Target, a creatinase N-terminal domain-containing protein from Fastidiosibacteraceae: MNNQNQLLQLLSLRLKDYDAIVVGEDKKMYIAGIIPLINDANINFMLPIYIAQTTRHIALIKTKLETAGIRVIYILDNRYTIEENEPTGEELIKLWHIENDSVLITSSHCDISQQNPGYPVFDKIMPIIDPCEL

Starting binder, a nanobody: QVQLQESGGGLVQPGSSLRLSCAASGFDSEFRFMHWVRQAPGKGPEWVSIINPNGNGTNYATSVKGRFSISRDNPSKTLYLQMNSLRPEDSAVYYCARPSRGRGFSRNPGGLPYRGQGTQVTVSS

This is the structural model for those sequences.
């Protein structure tokens, strides 16, 4: 509960400085969990939201947006499991030097290699599952 | 270089419809917010509408909401303004506009430096 409110508050203050949102998350269930919260924060900004399920896809989107001069906020999962040998979200943030433009989403606080990584870290958000859709 | 070319204006009677077009070139228009702005004689510029890069987020000035519709076709790099139920007070030169960066300022046309030559719309009986 406080995790979701804190993430919503952060995004509501930060989105004014960006032109696009990139979401990196390999699992559709967690995409469904976070997108409604991003939409709430984004309602007055209307930023495009690019969703990538692999680190390779994140890199392709990043390259296209950087070439166009687009300011991007990254909302990244730490673990990616669709392709072999994918870097973690932490490794991408360090490699690309995007600490100031990134938020990390994790399933476990023990999964984070550093207690003060220089960017916000939040727990994954589970979607509200409508019983009628089962 | 950023180039914008508006077209589709004309002289029409009140209640008519017009569709304005804007051809964009010299930049990656598909990643940009785009706007329509209009300027009537003797008045300052007035913001009309905004559309986000992928076309699913739009907003309008109160004076045109419900009558005007902004859209875009990213493969052809073209922006549109469908204007319905036109009124004499809609008479103006219409410009498509791109902000310097990001969304720009949707209510201040001075924050939209990239504009075309404009297309004249005149609504008169």

The site combines a largely hydrophobic target loop (Phe45 to Pro48), a helix carrying Lys64, Leu65 and Ala68, the following loop with Ile70 and Arg71, and an acidic loop containing Asp17 and Asp19. Of the nanobody's binding loops, CDR1 lies against the helix and the hydrophobic loop, CDR2 meets Met46 and Pro48, and CDR3 reaches Asp19 and Arg71. Numbering is sequential along each chain and follows no antibody scheme.

All structures and binding changes here are computed predictions, not measurements. Each candidate is compared with the parent sequence, the best design up to that point.

## Candidate 1

What does Asn52Ala/Gly57Lys do to predicted affinity for the target?

Result: Lowers it sharply, so the parent sequence stays. In CDR2, Asn52 hydrogen-bonds to the backbone of target Met46, which Gly57 only grazes. The candidate has no reliable bound arrangement. Alanine cannot supply a side-chain hydrogen bond, and lysine adds bulk and charge, so either edit could be responsible.

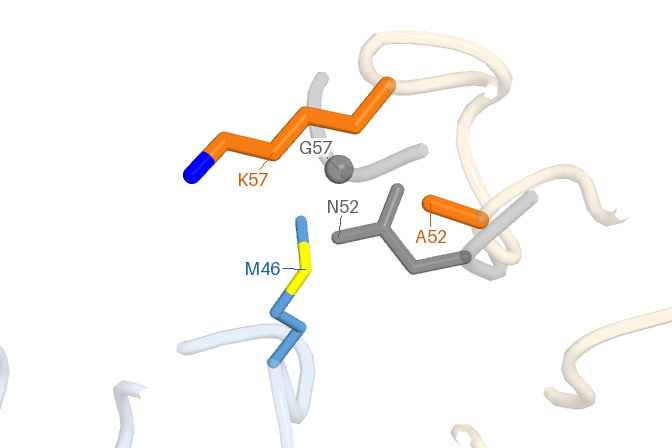
Asn52Ala/Gly57Lys beside target Met46, with old side chains gray, new ones orange and target residues blue. In every panel, a dashed line is a polar contact in that particular model; the text goes by what most predictions agree on, which may be fewer bonds.

## Candidate 2

What consequence does Arg32Phe/Phe105Pro have for binding?

Result: Predicted binding becomes stronger, and this becomes the parent sequence. In CDR1, Arg32 hydrogen-bonds to the backbone of target Ala68 and rests on Ile70, whereas Phe32 merely brushes Ala68. Position 105, in CDR3, has no consistent contact before or after. Binder Asp28 and Ile50 also lose their packing on target Ala68 and Met46, respectively. The contacts do not explain the gain.

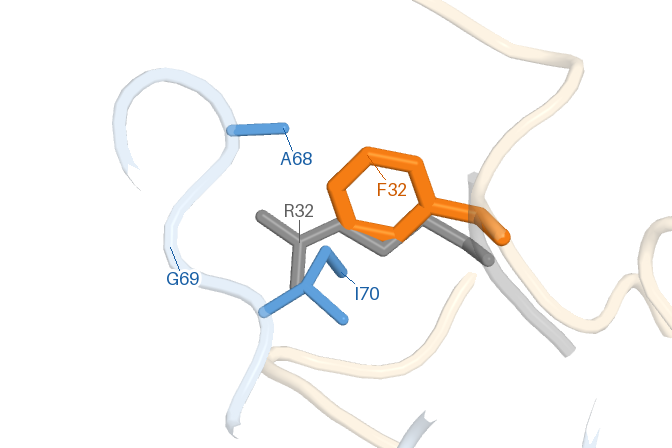
Arg32Phe with target Ala68, Gly69 and Ile70.

## Candidate 3

With Phe33His/Ile50Leu, is binding tightened or loosened?

Result: Greatly loosened, by the look of the prediction, and neither edit is kept. Phe33 in CDR1 lies against target Met46 and Leu47, while Ile50 in CDR2 hardly reaches Met46. The candidate cannot be placed with confidence. A polar histidine facing hydrophobic side chains is the likelier cause, though this pair alone cannot show it.

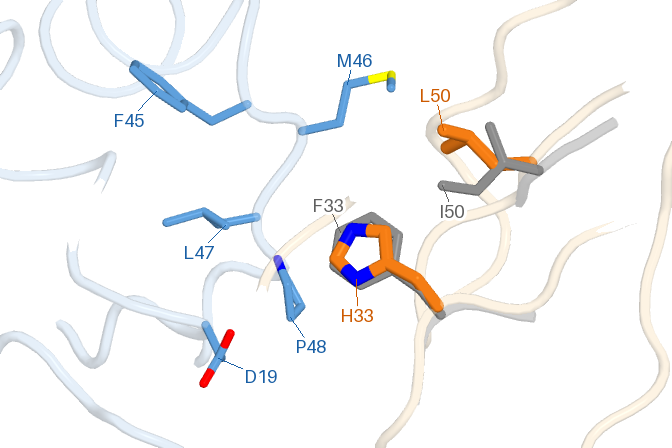
Phe33His/Ile50Leu with target Asp19 and Phe45 to Pro48.

## Candidate 4

Say we engineer Phe32Tyr/Pro53Val into the binder. Gain, loss, or no real change?

Result: A predicted loss, so the parent sequence stands. Tyr32 sits more fully against target Ala68 than Phe32 does, and Val53 in CDR2 keeps proline's contact with target Pro48. The binder shifts, and its Asp28 gains a salt bridge to target Lys64, but Asn52 loses its hydrogen bond to Met46. That lost bond may outweigh the new contacts.

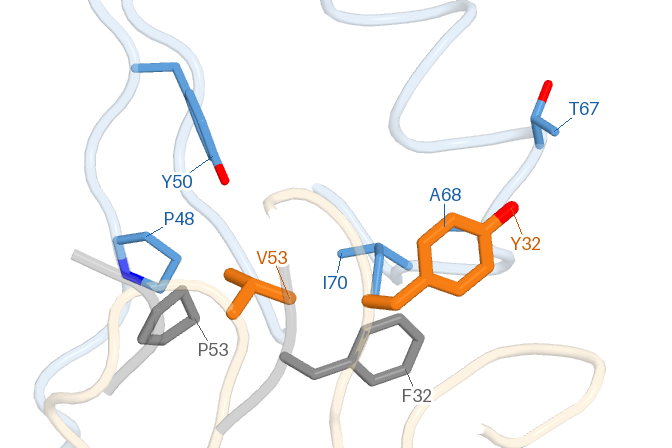
Phe32Tyr/Pro53Val with target Pro48, Tyr50, Ala68 and Ile70.

## Candidate 5

Is the Phe33His variant a gain or a loss for binding, in your view?

Result: A large predicted loss, and it is dropped. Phenylalanine's packing against target Met46 and Leu47 gives way to an uncertain placement of the whole binder. This edit is therefore damaging without Ile50Leu, probably because a smaller, more polar ring suits the hydrophobic loop poorly.

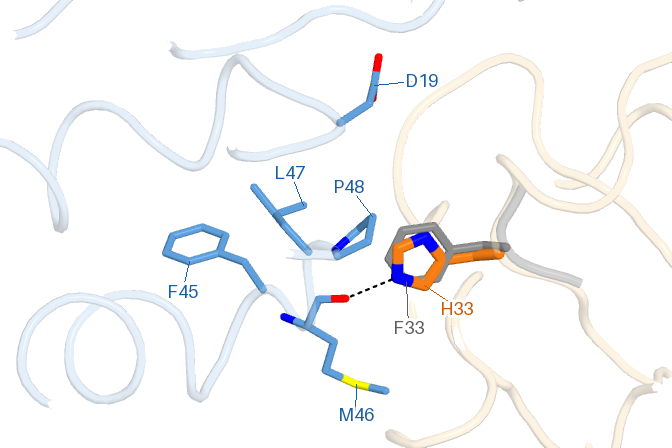
Phe33His with target Asp19, Phe45, Met46, Leu47 and Pro48.

## Candidate 6

What does Phe31Leu do to affinity for the target?

Result: Raises it, as modelled, and Leu31 joins the parent sequence. In CDR1, Phe31 contacts target Tyr50, Lys64, Leu65, Ala68 and Ile70. Leucine retains Lys64, Leu65 and Ile70, and neighboring binder Glu30 gains a salt bridge to Lys64. The smaller hydrophobic side chain may fit the helix more comfortably and let those charges meet.

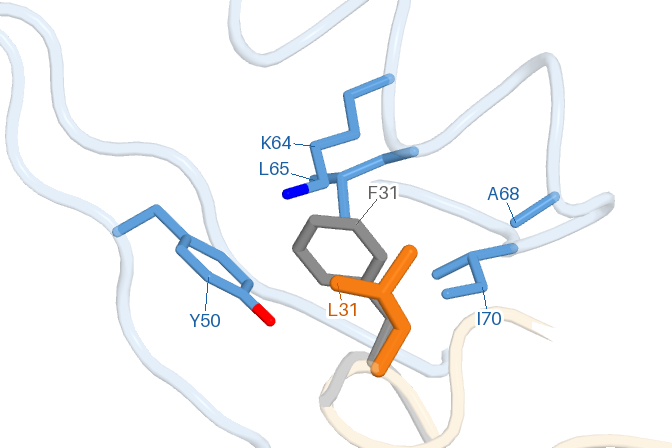
Phe31Leu among target Tyr50, Lys64, Leu65, Ala68 and Ile70.

## Candidate 7

What follows for binding from Phe33Leu/Arg101Ile?

Result: Predicted binding becomes much weaker, and the pair is set aside. In the parent sequence, Phe33 covers target Met46, Leu47 and Pro48, and Arg101 in CDR3 leans on target Arg71 despite their shared positive charge. No dependable complex emerges after the edits. Isoleucine removes the like charge, but lost packing at either position could cost more.

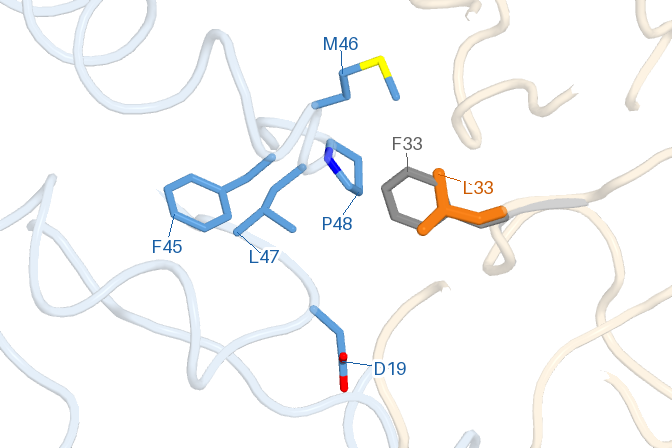
Phe33Leu laid onto the parent sequence's pose, with target Asp19 and Phe45 to Pro48.

## Candidate 8

Does Phe32Ile/Arg101Asp tighten or loosen binding?

Result: Loosens it greatly in the prediction, leaving the parent sequence unchanged. Phe32 only skims target Ala68, and Arg101 lies along target Arg71. Aspartate might be expected to attract Arg71, yet the candidate finds no convincing position. Its short side chain may fail to replace arginine's packing, although Ile32 could also be at fault.

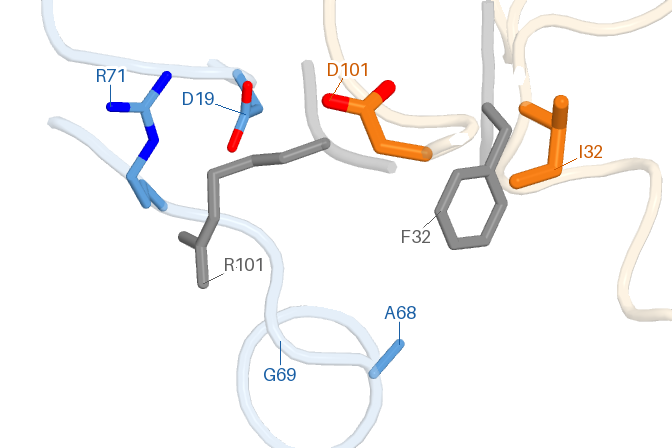
Phe32Ile/Arg101Asp with target Asp19, Ala68, Gly69 and Arg71.

## Candidate 9

Suppose we put Pro53Leu into the binder. Gain, loss, or no real change?

Result: A large loss in computed binding, so proline stays. Binder Pro53 nestles against target Pro48, whereas the leucine variant has no trustworthy docked position. Proline is compact and restricts the backbone, so it may hold adjacent Asn52 in place. That reading fits the lost hydrogen bond in the candidate carrying Val53.

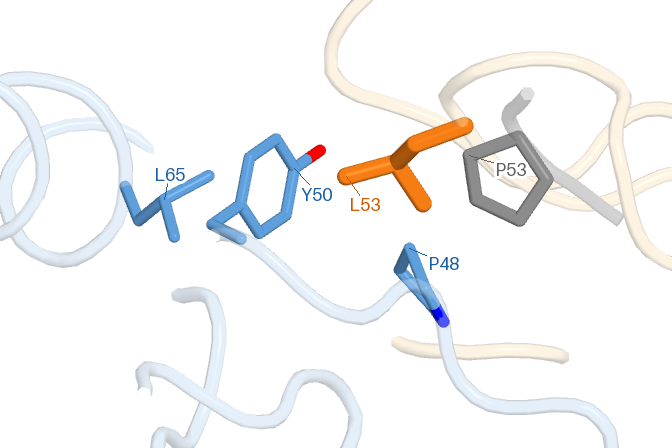
Pro53Leu with target Pro48, Tyr50 and Leu65.

## Candidate 10

Would you call Arg101Gln/Gly102Ala a gain or a loss for binding?

Result: A loss, as predicted, and neither CDR3 edit carries forward. Gln101 gives up arginine's contact with target Arg71. Gly102 makes a backbone hydrogen bond to target Asp19, while Ala102 touches Ile70 instead. The binder shifts, gaining some CDR2 packing but drawing Phe33 off target Leu47. Relieving the like charges apparently does not pay for this rearrangement.

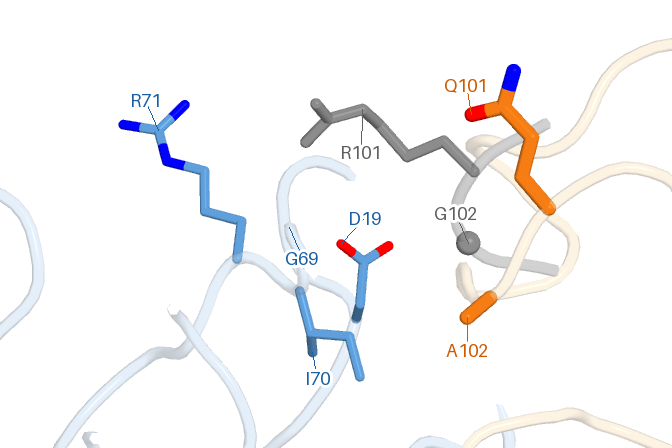
Arg101Gln/Gly102Ala with target Asp19, Gly69, Ile70 and Arg71.

## Candidate 11

What does Glu30Asp/Asn52Met do to expected affinity?

Result: Lowers it steeply, and the parent sequence is retained. Glu30 forms the salt bridge to target Lys64, and Asn52 both touches and hydrogen-bonds to target Met46. The candidate's placement is too uncertain to assign contacts. Aspartate has less reach than glutamate, and methionine lacks asparagine's amide, so both interactions may suffer.

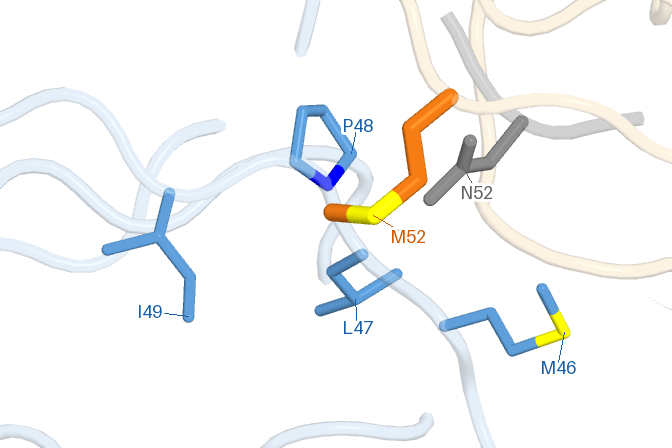
Asn52Met with target Met46, Leu47, Pro48 and Ile49.

## Candidate 12

What consequence does Leu31Ile/Asn52Ile have for binding?

Result: Modelled binding becomes far weaker, and both edits are discarded. Leu31's packing on target Lys64, Leu65 and Ile70 and Asn52's bond to Met46 give way to no settled interface. Isoleucine branches close to the backbone, which may alter the fit at 31, and offers no side-chain hydrogen bond at 52.

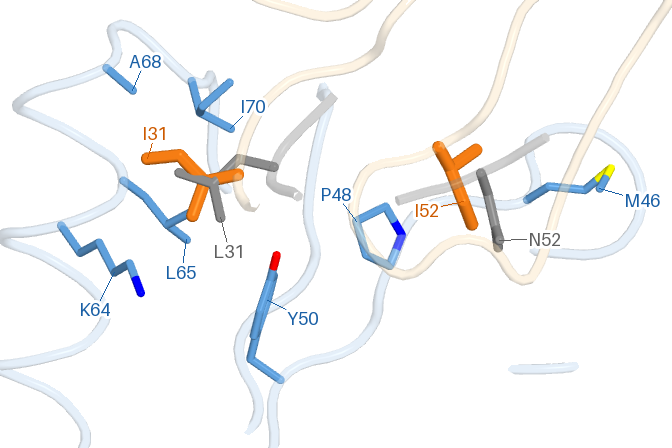
Leu31Ile/Asn52Ile with target Met46, Pro48, Lys64, Leu65 and Ile70.

## Candidate 13

With Leu31Ile/Asn52Ala, is binding tightened or loosened?

Result: Much loosened, according to the prediction, so the parent sequence holds. The same contacts with the target helix and Met46 are at stake, and again no reliable complex forms. Small and large replacements at 52 fare alike, which points to the missing amide more than to crowding, though each has come with a second edit.

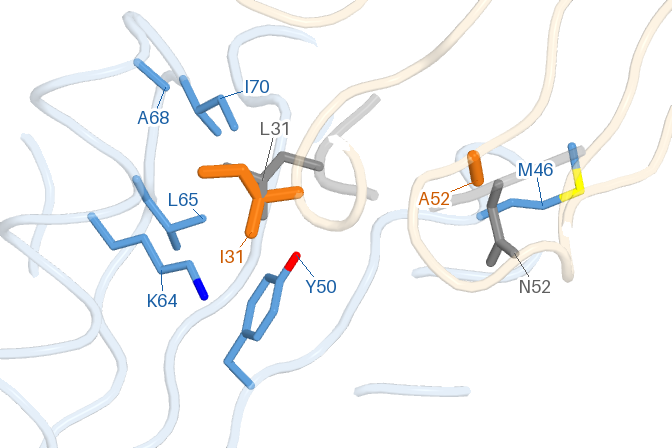
Leu31Ile/Asn52Ala with target Met46, Tyr50, Lys64, Leu65 and Ile70.

## Candidate 14

Say we introduce Asn52Asp alone. Gain, loss, or no real change?

Result: A large predicted loss, and asparagine stays. Aspartate has nearly the same shape, yet the binder no longer docks convincingly. Asparagine probably donates its hydrogen bond to the backbone carbonyl of target Met46. Charged aspartate cannot do that, and neither can alanine, methionine or isoleucine.

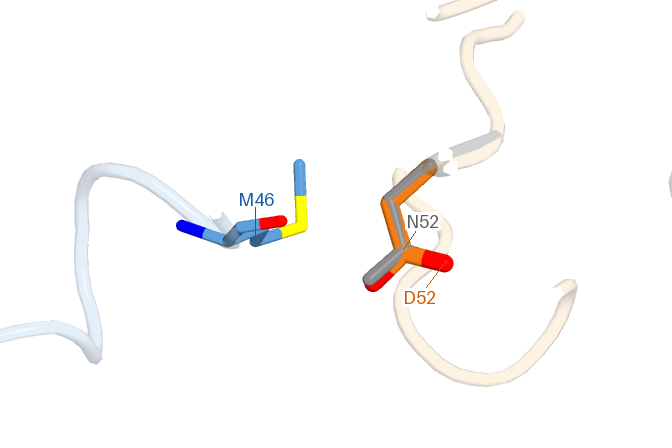
Asn52Asp laid onto the parent sequence's pose, beside target Met46.

## Candidate 15

In your view, is Ser29Phe/Gly111Asp a gain or a loss for binding?

Result: A large predicted gain, making this the parent sequence. Neither position 29 in CDR1 nor 111 in CDR3 steadily contacts the target, before or after. The binder shifts, bringing Asp28 onto target Ala68, Phe32 onto Ile70 and Arg101 onto Gly69. Binder Glu30 loses its salt bridge to Lys64, and Arg103 leaves target Phe45. The effect may be indirect, through loop shape, and neither edit can be credited alone.

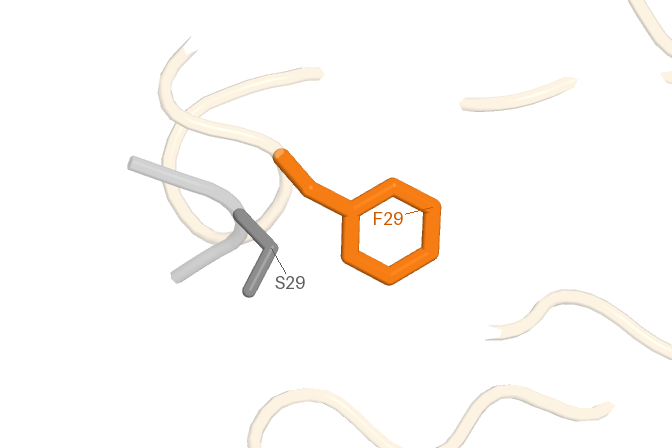
Ser29Phe, with no target residue near enough to be drawn.

## Candidate 16

What does Pro53Leu/Arg103Lys do to affinity for the target?

Result: Lowers it greatly in the prediction, and the pair is not kept. Pro53 rests on target Pro48, while Arg103 in CDR3 forms a salt bridge with target Asp17 and a backbone hydrogen bond to Asp19. The candidate has no clear bound position. Lysine preserves the charge, and Pro53Leu is already harmful alone in an earlier parent sequence, so it may account for this result.

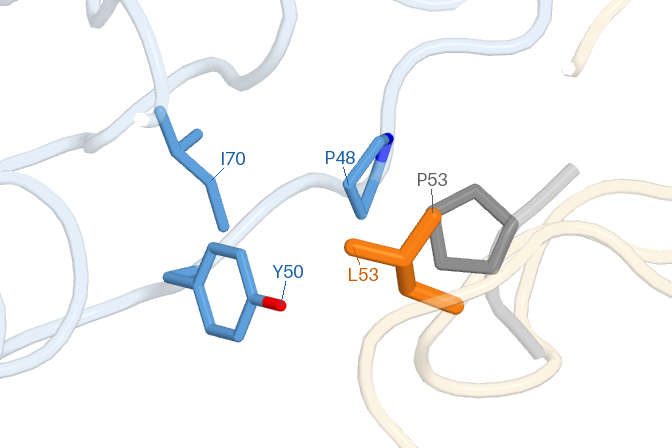
Pro53Leu with target Pro48, Tyr50 and Ile70.

## What the target wants

The best design is candidate 15, which carries Ser29Phe/Phe31Leu/Arg32Phe/Phe105Pro/Gly111Asp and is predicted to bind far better than the starting nanobody, with a confidently modelled interface.

Its sequence: QVQLQESGGGLVQPGSSLRLSCAASGFDFELFFMHWVRQAPGKGPEWVSIINPNGNGTNYATSVKGRFSISRDNPSKTLYLQMNSLRPEDSAVYYCARPSRGRGPSRNPGDLPYRGQGTQVTVSS

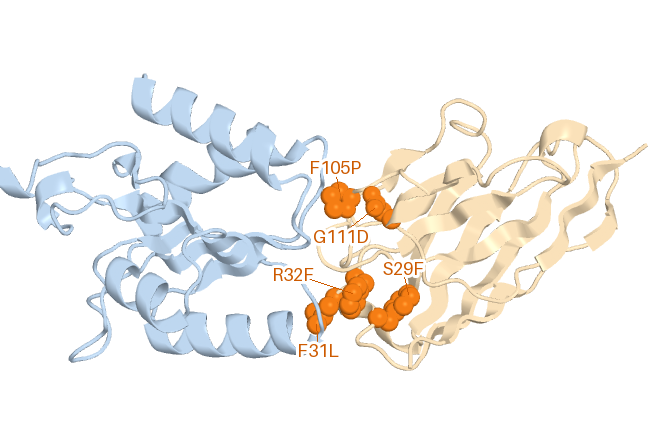
The whole final complex, with the target pale blue, the binder pale orange and side chains that differ from the start as orange spheres.

Against the target's Met46 to Pro48 loop, the predictions favor a hydrophobic aromatic ring at binder position 33, an asparagine amide at 52 and a compact proline at 53. Against the helix and Ile70, they prefer leucine to phenylalanine at 31. Single edits support each of these choices. Binder Asp28 and Phe32 add packing on target Ala68 and Ile70.

In CDR3, the favored design keeps Arg101 against target Gly69 and Arg71, the backbone of residues 102 to 104 hydrogen-bonded to Asp19, and positive Arg103 paired with Asp17. Binder Pro105 ends up against target Lys16, Phe45 and Leu47. The evidence here comes from contacts and paired edits, so individual requirements are less certain. Phe29 and Asp111 are favored together despite having no steady target contact.

The predictions argue against histidine at 33, losing the hydrogen-bond donor at 52 and a bulky leucine at 53. They also discourage replacing Arg101 merely because it sits near another arginine, since every candidate that does so fares worse, though always alongside another edit.